# Nanobody variants against an Actinomycetota Fido domain-containing protein

Target, a Fido domain-containing protein from Actinomycetota: MTDPVEFLDLDDLIALAARLLGDPPPVRDVGLLAAAVARPQTTVGEHDAYPTTWQKAAALLQSVVNNHALIDGNKRLGWLATAVFLEINGRSVANASNEDVYRLVMTVASGPTDLAVIADALEAFAAGDGA

Starting nanobody, numbered sequentially rather than by an antibody scheme: EVQLVESGGGVVQPGRSLRLSCAASGFLVSENAMHWVRQAPGKGLEWIGYIIWLGFTRYNPSLKSLVTISRDDSTNTLYLQMNSLRAEDTAIYYCAKAKPDGNLPSRLRAIEYWGKGTLVTVSS

This is the structural model for those sequences.
């Protein structure tokens, strides 16, 4: 039996943004932030669009970074939220190098990125093979 | 060796606040997920909440308004603040260290080290 996935909600993202960027956080559009945090739970028909925890994390990262819900700090919030999501689900990325993280986030921010590529990178960070 | 030593328990009057401490050694609280758990007399274990290395906290919904978990990285100490204490809050309070890659939604099943506990008695 697999353990249920614990998801972040809008209040969680607002709190993380406030810790990272100041209180109140620089939110431009709260609806876009709500959409980003909800994306990992998206279904297509009766099936999860993002079946694995890695794919859910990738969807979260992509949406927070690219929905532009904040005036500033979307990339930083995207990574922080993703790292928290993975950590609370037992898949810590604490050992990922800052350079590798920066490279992934900039790739996600710069254009269309295959979700599978993002998910594979996150999984590699957790495995500790990123050195 | 990993050690967790709770302190700050004792007899306290209803309505008062109390802060419990957990001194950790053998690991850094700043790098690990840490839990507070309590056990009332004759009852099972009740999970209170956790804090992870990123500072994110989550609480048992039934206790959320009454408790706050924090830590001091410079002293390697975990704290539990409890407010408006009631007789039903009488319990042994434990701090606990999660497994390094433990699944935090599993709460108690993800714990690898337990403290000795500190007794809080809420009584006139």

All structures and binding outcomes here came from computer prediction, and none was measured experimentally.

## 1. P105V

Pro105, in the binder's CDR3 loop, only grazed the target's Pro4, Glu6, Ile88 and Asn89. Replacing it with valine was predicted to be harmless but no help, so the starting sequence remained the current lead. Val105 rested against target Glu6, a contact that apparently added little.

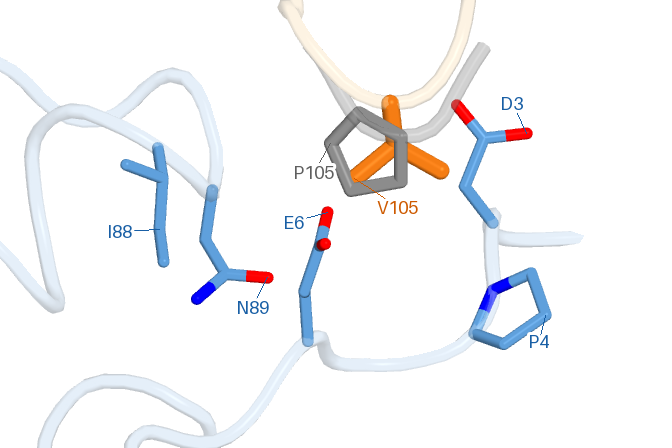
P105V near target Pro4, Glu6, Ile88 and Asn89, with the old side chain in gray, the new one in orange and target residues in blue. In every panel, a dashed line is a polar contact in that particular model; the text counts only contacts that most of the models share.

## 2. D101K

This edit reversed the charge of binder Asp101, a CDR3 residue in faint contact with target Gly90. Predicted binding was about the same, and the edit was not kept. Lys101 just reached target Asp129 without forming a salt bridge, suggesting that charge mattered little here.

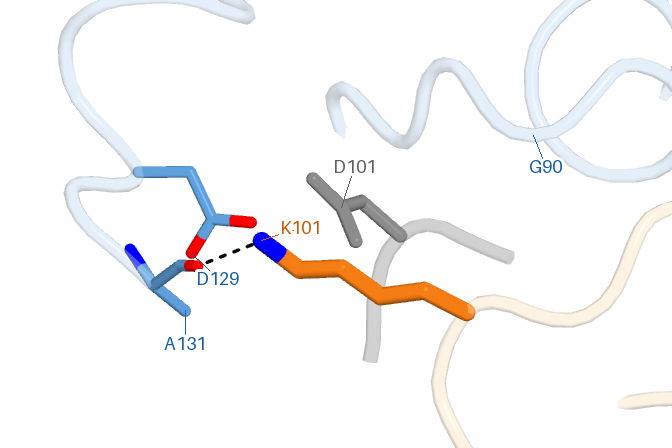
D101K with target Gly90, Asp129 and Ala131.

## 3. I52S

Ile52, in the binder's CDR2 loop, lay against target Val84 and Glu87. With serine in its place, the design was a poorer predicted binder and was set aside. The nanobody could not be placed reliably on the target, so no new contacts could be read. A small, polar serine probably could not cover the nonpolar surface that isoleucine had shielded.

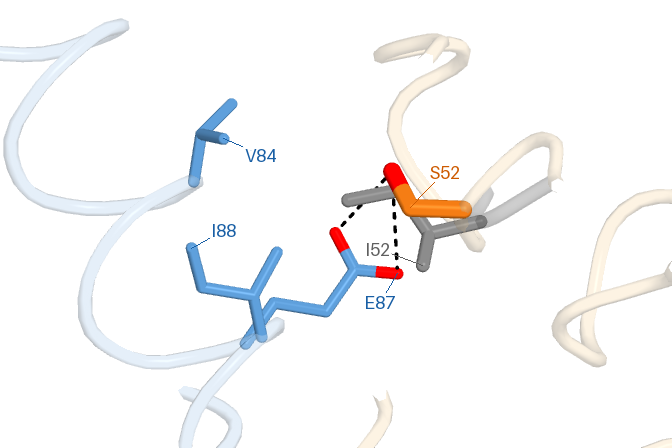
I52S with target Val84, Glu87 and Ile88.

## 4. W53N + D101N

Asparagine replaced both Trp53 in CDR2 and Asp101 in CDR3. The tryptophan had hydrogen-bonded to target Glu87 and leaned on Glu87 and Ala94, while the aspartate had grazed target Gly90. The calculation favored the pair, and this design became the current lead.

Asn53 still lay against target Glu87, and Asn101 lightly touched target Gly90, Ser92 and Asp129. Target Ile88 gained packing from binder Ile52 and a backbone-to-backbone hydrogen bond with binder Leu104. Removing the bulky ring may have let both loops settle closer, although neither edit was tested alone.

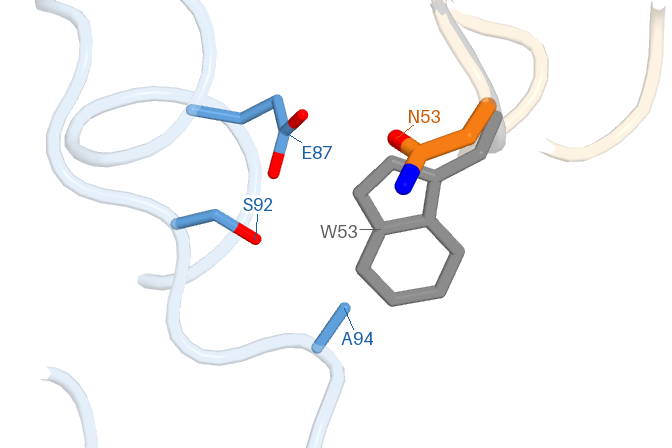
W53N with target Glu87, Ser92 and Ala94.

## 5. Y50G + S106R

Binder Tyr50 in CDR2, which rested on target Ile88, became glycine, and Ser106 in CDR3, which brushed target Asp3, became arginine. The design was predicted to bind worse than the current lead and was dropped.

Gly50 had no consistent contact, and Arg106 only skimmed target Glu6. Binder Arg107 now met target Pro4 and binder Arg109 formed a salt bridge with target Asp3, but binder Arg58 and Pro105 lost their packing against Glu6. Losing the tyrosine ring was a plausible cause, though its effect could not be separated from the arginine's.

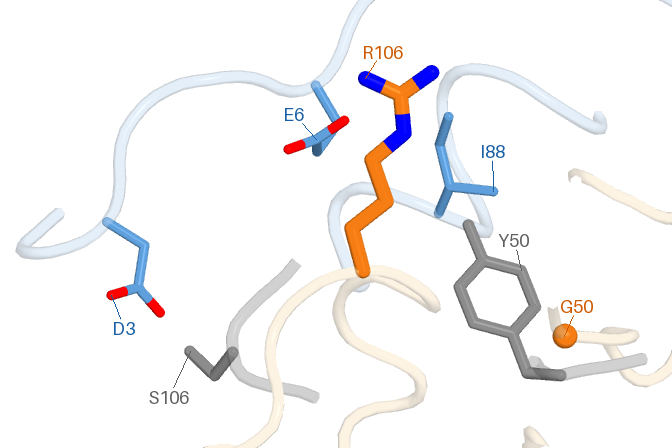
Y50G + S106R with target Asp3, Glu6 and Ile88.

## 6. Y50H

Here the binder's Tyr50, lying on target Ile88, was changed alone to histidine. The edit was predicted to be very harmful and was not carried forward. No dependable binding arrangement emerged. The smaller, more polar ring was probably a poor substitute beside the target's hydrophobic isoleucine.

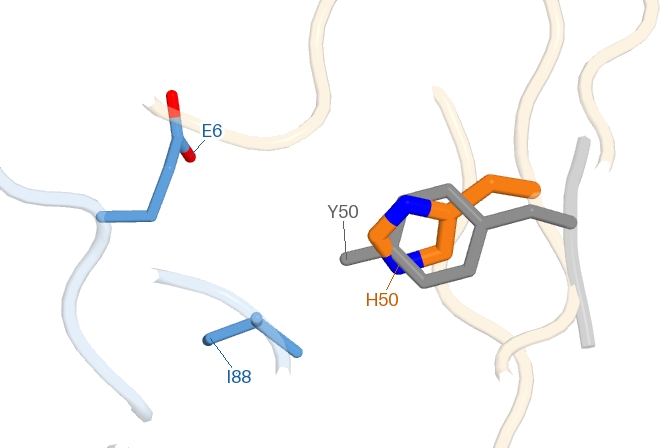
Y50H with target Glu6 and Ile88.

## 7. N53F + P105K

In the current lead, binder Asn53 sat against target Glu87 and binder Pro105 against target Glu6. Changing them to phenylalanine and lysine was predicted to destabilize the complex, so neither edit was kept.

Phe53 covered target Ala83, Val84 and Glu87. Lys105 ran along target Pro4, Val5 and Glu6, hydrogen-bonding to the backbone of Pro4 and Val5. However, binder Ile52 lost target Ile88, and binder Leu54 left target Ala83 and Val84 for Leu80. The large ring may have made its contacts by displacing its neighbors, but a cost from the lysine could not be excluded.

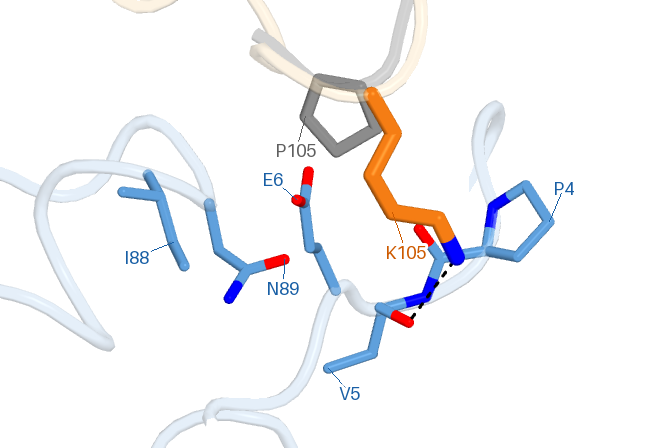
P105K with target Pro4, Val5, Glu6, Ile88 and Asn89.

## 8. Y50W

Tryptophan replaced binder Tyr50, offering a larger ring where tyrosine met target Ile88. The calculation strongly disfavored it, and the current lead stood. The modelled complex was too uncertain to show contacts. Together with the histidine result, this suggested that the site needed a particular size and shape as well as an aromatic ring.

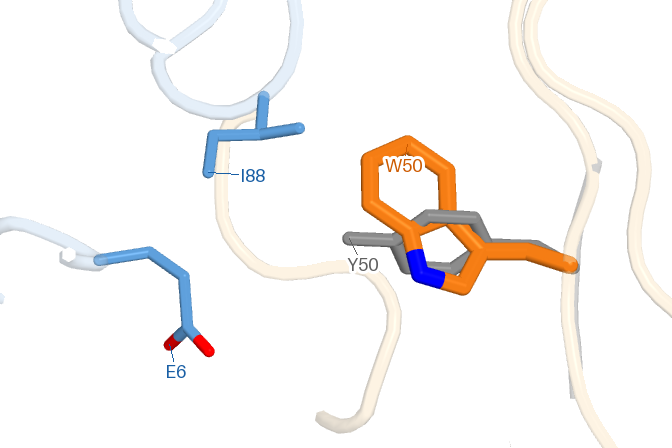
Y50W with target Glu6 and Ile88.

## 9. G102A

This edit added a methyl group to Gly102 in CDR3, which had only a glancing contact with target Gly90. The design was a better predicted binder and took over as the current lead.

Ala102 lay loosely beside the target stretch from Glu87 to Gly90, and binder Asn103 lost its hydrogen bond to target Asp3. These contacts did not explain the gain. Alanine allows fewer backbone conformations than glycine, so it may have steadied the loop.

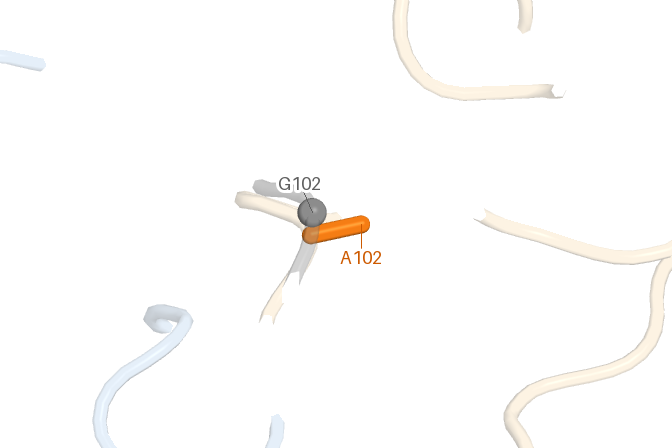
G102A, with no target residue near enough to be drawn.

## 10. P105F

Binder Pro105, by now resting on target Pro4 and Glu6, was changed to phenylalanine. This was predicted to stabilize the complex, and the edit joined the current lead.

Phe105 kept the same partners. Binder Arg58 gained a hydrogen bond to the backbone of target Phe7, and binder Asn103 settled against target Asn89. A larger side chain may have covered this target loop more fully than proline or valine could.

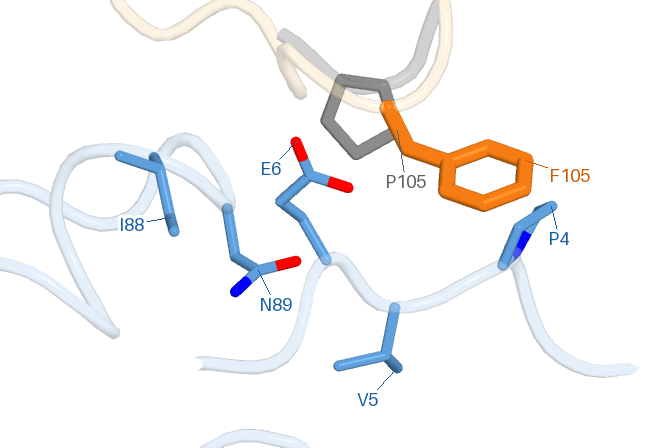
P105F with target Pro4, Val5, Glu6, Ile88 and Asn89.

## 11. N53A + S106L

Alanine replaced binder Asn53, which touched and hydrogen-bonded to target Glu87, and leucine replaced binder Ser106, which had no lasting target contact. Together the edits were predicted to be helpful, and both entered the current lead.

Ala53 hydrogen-bonded to Glu87 through its own backbone, while Leu106 just reached target Pro4. Binder Leu54 gained packing with Glu87, and binder Phe105 with target Val5. A small residue at 53 may have let CDR2 sit closer to the target helix, in keeping with the earlier variants there, though the leucine could also have contributed.

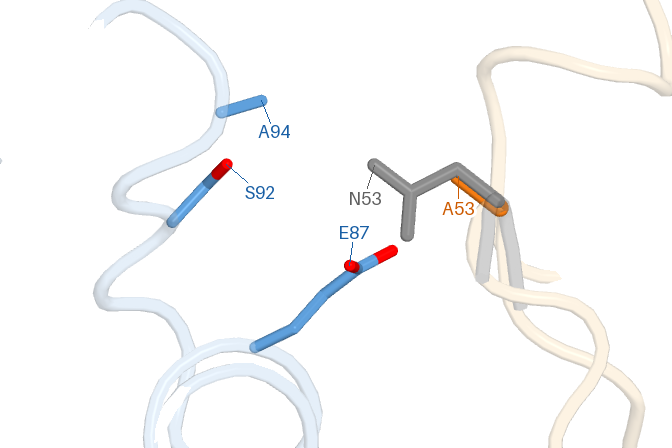
N53A with target Glu87, Ser92 and Ala94.

## 12. N101V

Binder Asn101, which now sat against target Gly90, became valine. The design was predicted to bind far worse than the current lead and was discarded. Val101 scarcely met Gly90, and binder Phe105 lost target Val5. Although lysine had been tolerated here in the starting design, the loop had since gained contacts, and a branched, nonpolar residue may have disturbed that closer fit.

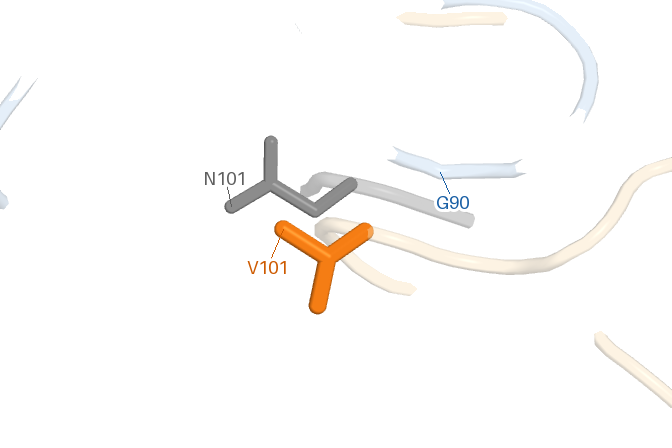
N101V with target Gly90.

## 13. N101S + A102L

Both edited binder residues faced target Gly90: Asn101 lay against it, and Ala102 shared a backbone-to-backbone hydrogen bond with it. With serine and leucine in their places, the design was a much poorer predicted binder, and the current lead was retained.

Each new residue merely brushed Gly90, and the backbone bond was gone, although binder Asn103 gained a hydrogen bond to target Asn89. Serine may have been too short, or leucine too bulky, to keep this turn seated.

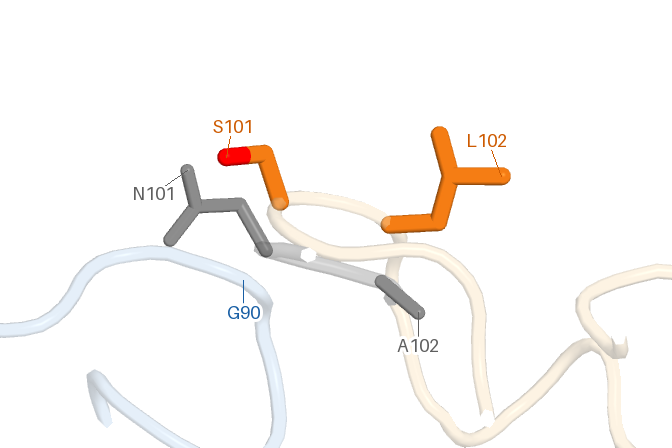
N101S + A102L with target Gly90.

## 14. L54Y + L104F

Two binder leucines became aromatic. Leu54 in CDR2 had covered target Ala83, Val84 and Glu87, with its backbone hydrogen-bonded to target Arg19. Leu104 in CDR3 had held target Ile88 by packing and a backbone-to-backbone hydrogen bond. The pair was strongly disfavored by the calculation and was not kept.

Tyr54 and Phe104 preserved those contacts, and Tyr54 also reached target Leu80. However, binder Ala53 lost its backbone bond to Glu87, and binder Arg58 its packing against target Glu6. One or both rings may have wedged neighboring residues away from the target.

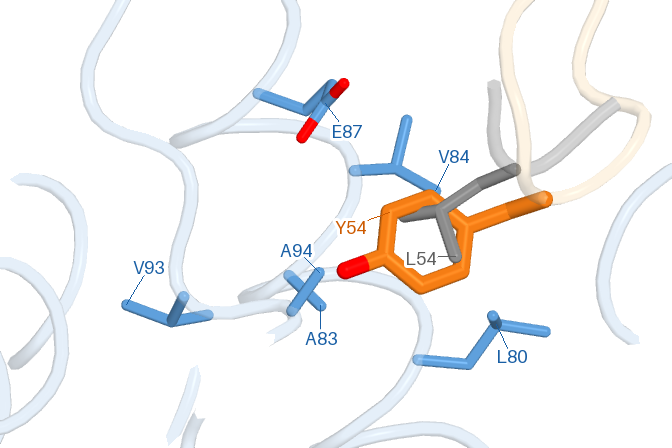
L54Y with target Leu80, Ala83, Val84 and Glu87.

## 15. G55A + N103L

Gly55 in CDR2, in light contact with target Arg19, became alanine. Asn103 in CDR3, hydrogen-bonded to the backbone of target Pro4, became leucine. The edits were predicted to destabilize the complex greatly and were dropped.

Ala55 still only grazed Arg19, while Leu103 lay against target Asn89 without the bond to Pro4. The loss could have reflected that missing polar contact, a CDR2 turn that needed glycine's flexibility, or both.

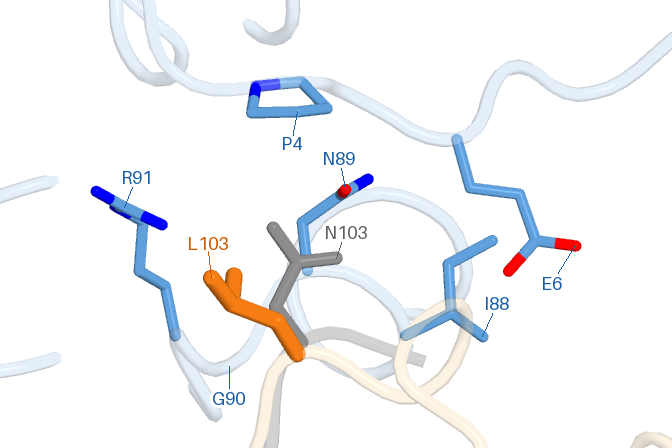
N103L with target Pro4, Glu6, Ile88 and Asn89.

## 16. F105R

Arginine replaced binder Phe105, which lay along target Pro4, Val5 and Glu6. The calculation rated the edit about neutral, and the current lead kept phenylalanine. Arg105 covered the same residues and added a salt bridge to Glu6. Its long side chain apparently stood in for the ring, while the charge pair brought no clear net benefit.

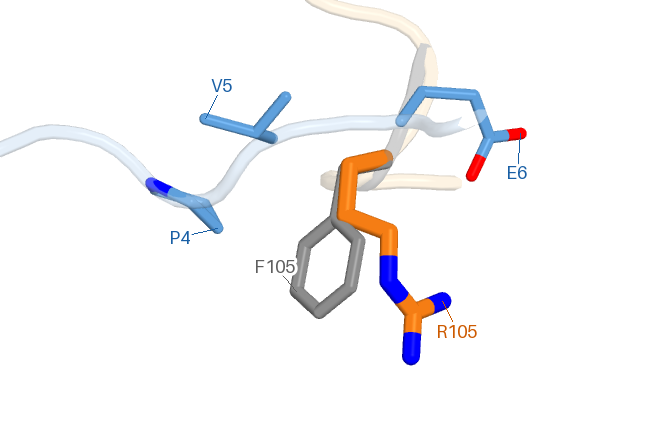
F105R with target Pro4, Val5 and Glu6.

## 17. F56L + R58P

Phe56 in CDR2 nestled among target Leu8, Asp12, Leu16, Val84 and Ile88. Nearby, binder Arg58 leaned on target Glu6, formed salt bridges with Glu6 and Asp12, and hydrogen-bonded to the backbone of target Phe7. Changing them to leucine and proline was predicted to be very harmful, and the design was set aside.

No trustworthy placement of the binder resulted. Leucine probably filled the hydrophobic patch less well, and proline could supply none of arginine's polar contacts, but the share of each edit was unknown.

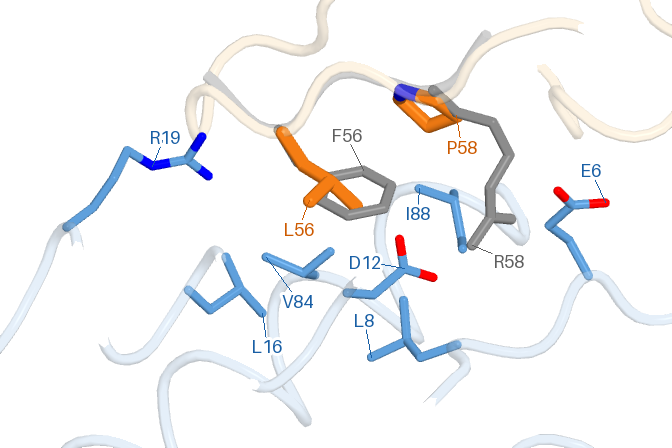
F56L + R58P with target Glu6, Leu8, Asp12, Leu16, Val84 and Ile88.

## 18. Y50F + L104D

Phenylalanine replaced binder Tyr50, which rested on target Ile88 and now also hydrogen-bonded to target Glu6. Aspartate replaced binder Leu104, which lay against Ile88 and bonded to its backbone. The design was predicted to bind far worse, leaving the current lead unchanged.

The complex was too uncertain for contacts to be assigned. Removing the tyrosine hydroxyl and placing a charge beside the target's isoleucine were both plausible costs.

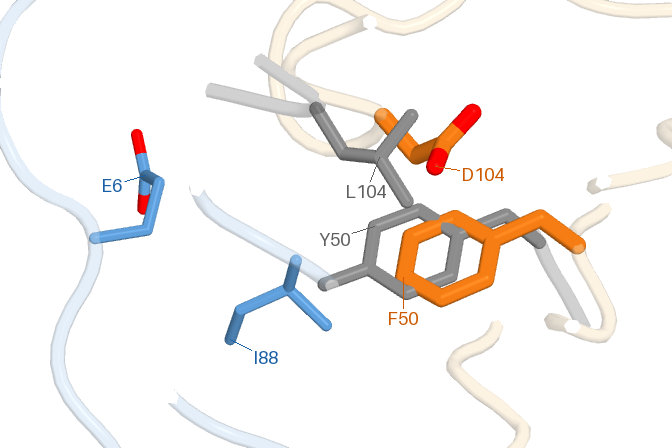
Y50F + L104D with target Glu6 and Ile88.

## The overall best design

Design 11 ranked highest, carrying W53A + D101N + G102A + P105F + S106L relative to the start. It was a far better predicted binder than the starting nanobody, and its interface was modelled with confidence.

Its sequence: EVQLVESGGGVVQPGRSLRLSCAASGFLVSENAMHWVRQAPGKGLEWIGYIIALGFTRYNPSLKSLVTISRDDSTNTLYLQMNSLRAEDTAIYYCAKAKPNANLFLRLRAIEYWGKGTLVTVSS

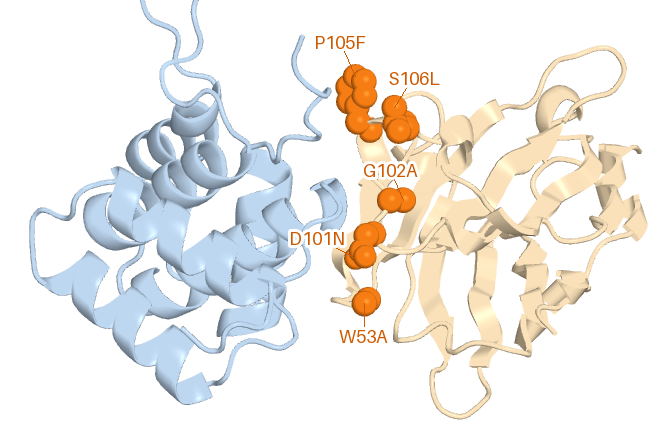
The whole final complex, with the target in pale blue, the binder in pale orange and side chains that differ from the start as orange spheres.

## What this target wants from a binder

The predictions favored closely fitted hydrophobic side chains over the target helix bearing Ala83, Val84 and Ile88, supplied by binder Tyr50, Ile52, Leu54, Phe56 and Leu104. Single edits supported tyrosine at 50 and isoleucine at 52, while the evidence for the others came from pairs. Beside this patch, the target's acidic residues had polar partners: Glu6 paired with binder Tyr50, Arg58 and Arg107, and Asp12 with Arg58.

The favored designs also had small residues where the binder's backbone approached the target, with Ala53 bonding to target Glu87 and Ala102 to target Gly90. Asparagine suited binder position 101, and Gly55 and Asn103 were best left in place, though they were changed only together. Binder position 105 did best with a large side chain, phenylalanine or arginine, along target Pro4 to Glu6. The contribution of binder Leu106 was never isolated.

The predictions argued directly against histidine or tryptophan at binder position 50, serine at 52 and valine at 101. Paired edits also warned against added bulk at 53, 54, 102 or 104, a negative charge at 104, and giving up Phe56 and Arg58. New contacts at an edited residue were a poor guide when its neighbors lost theirs.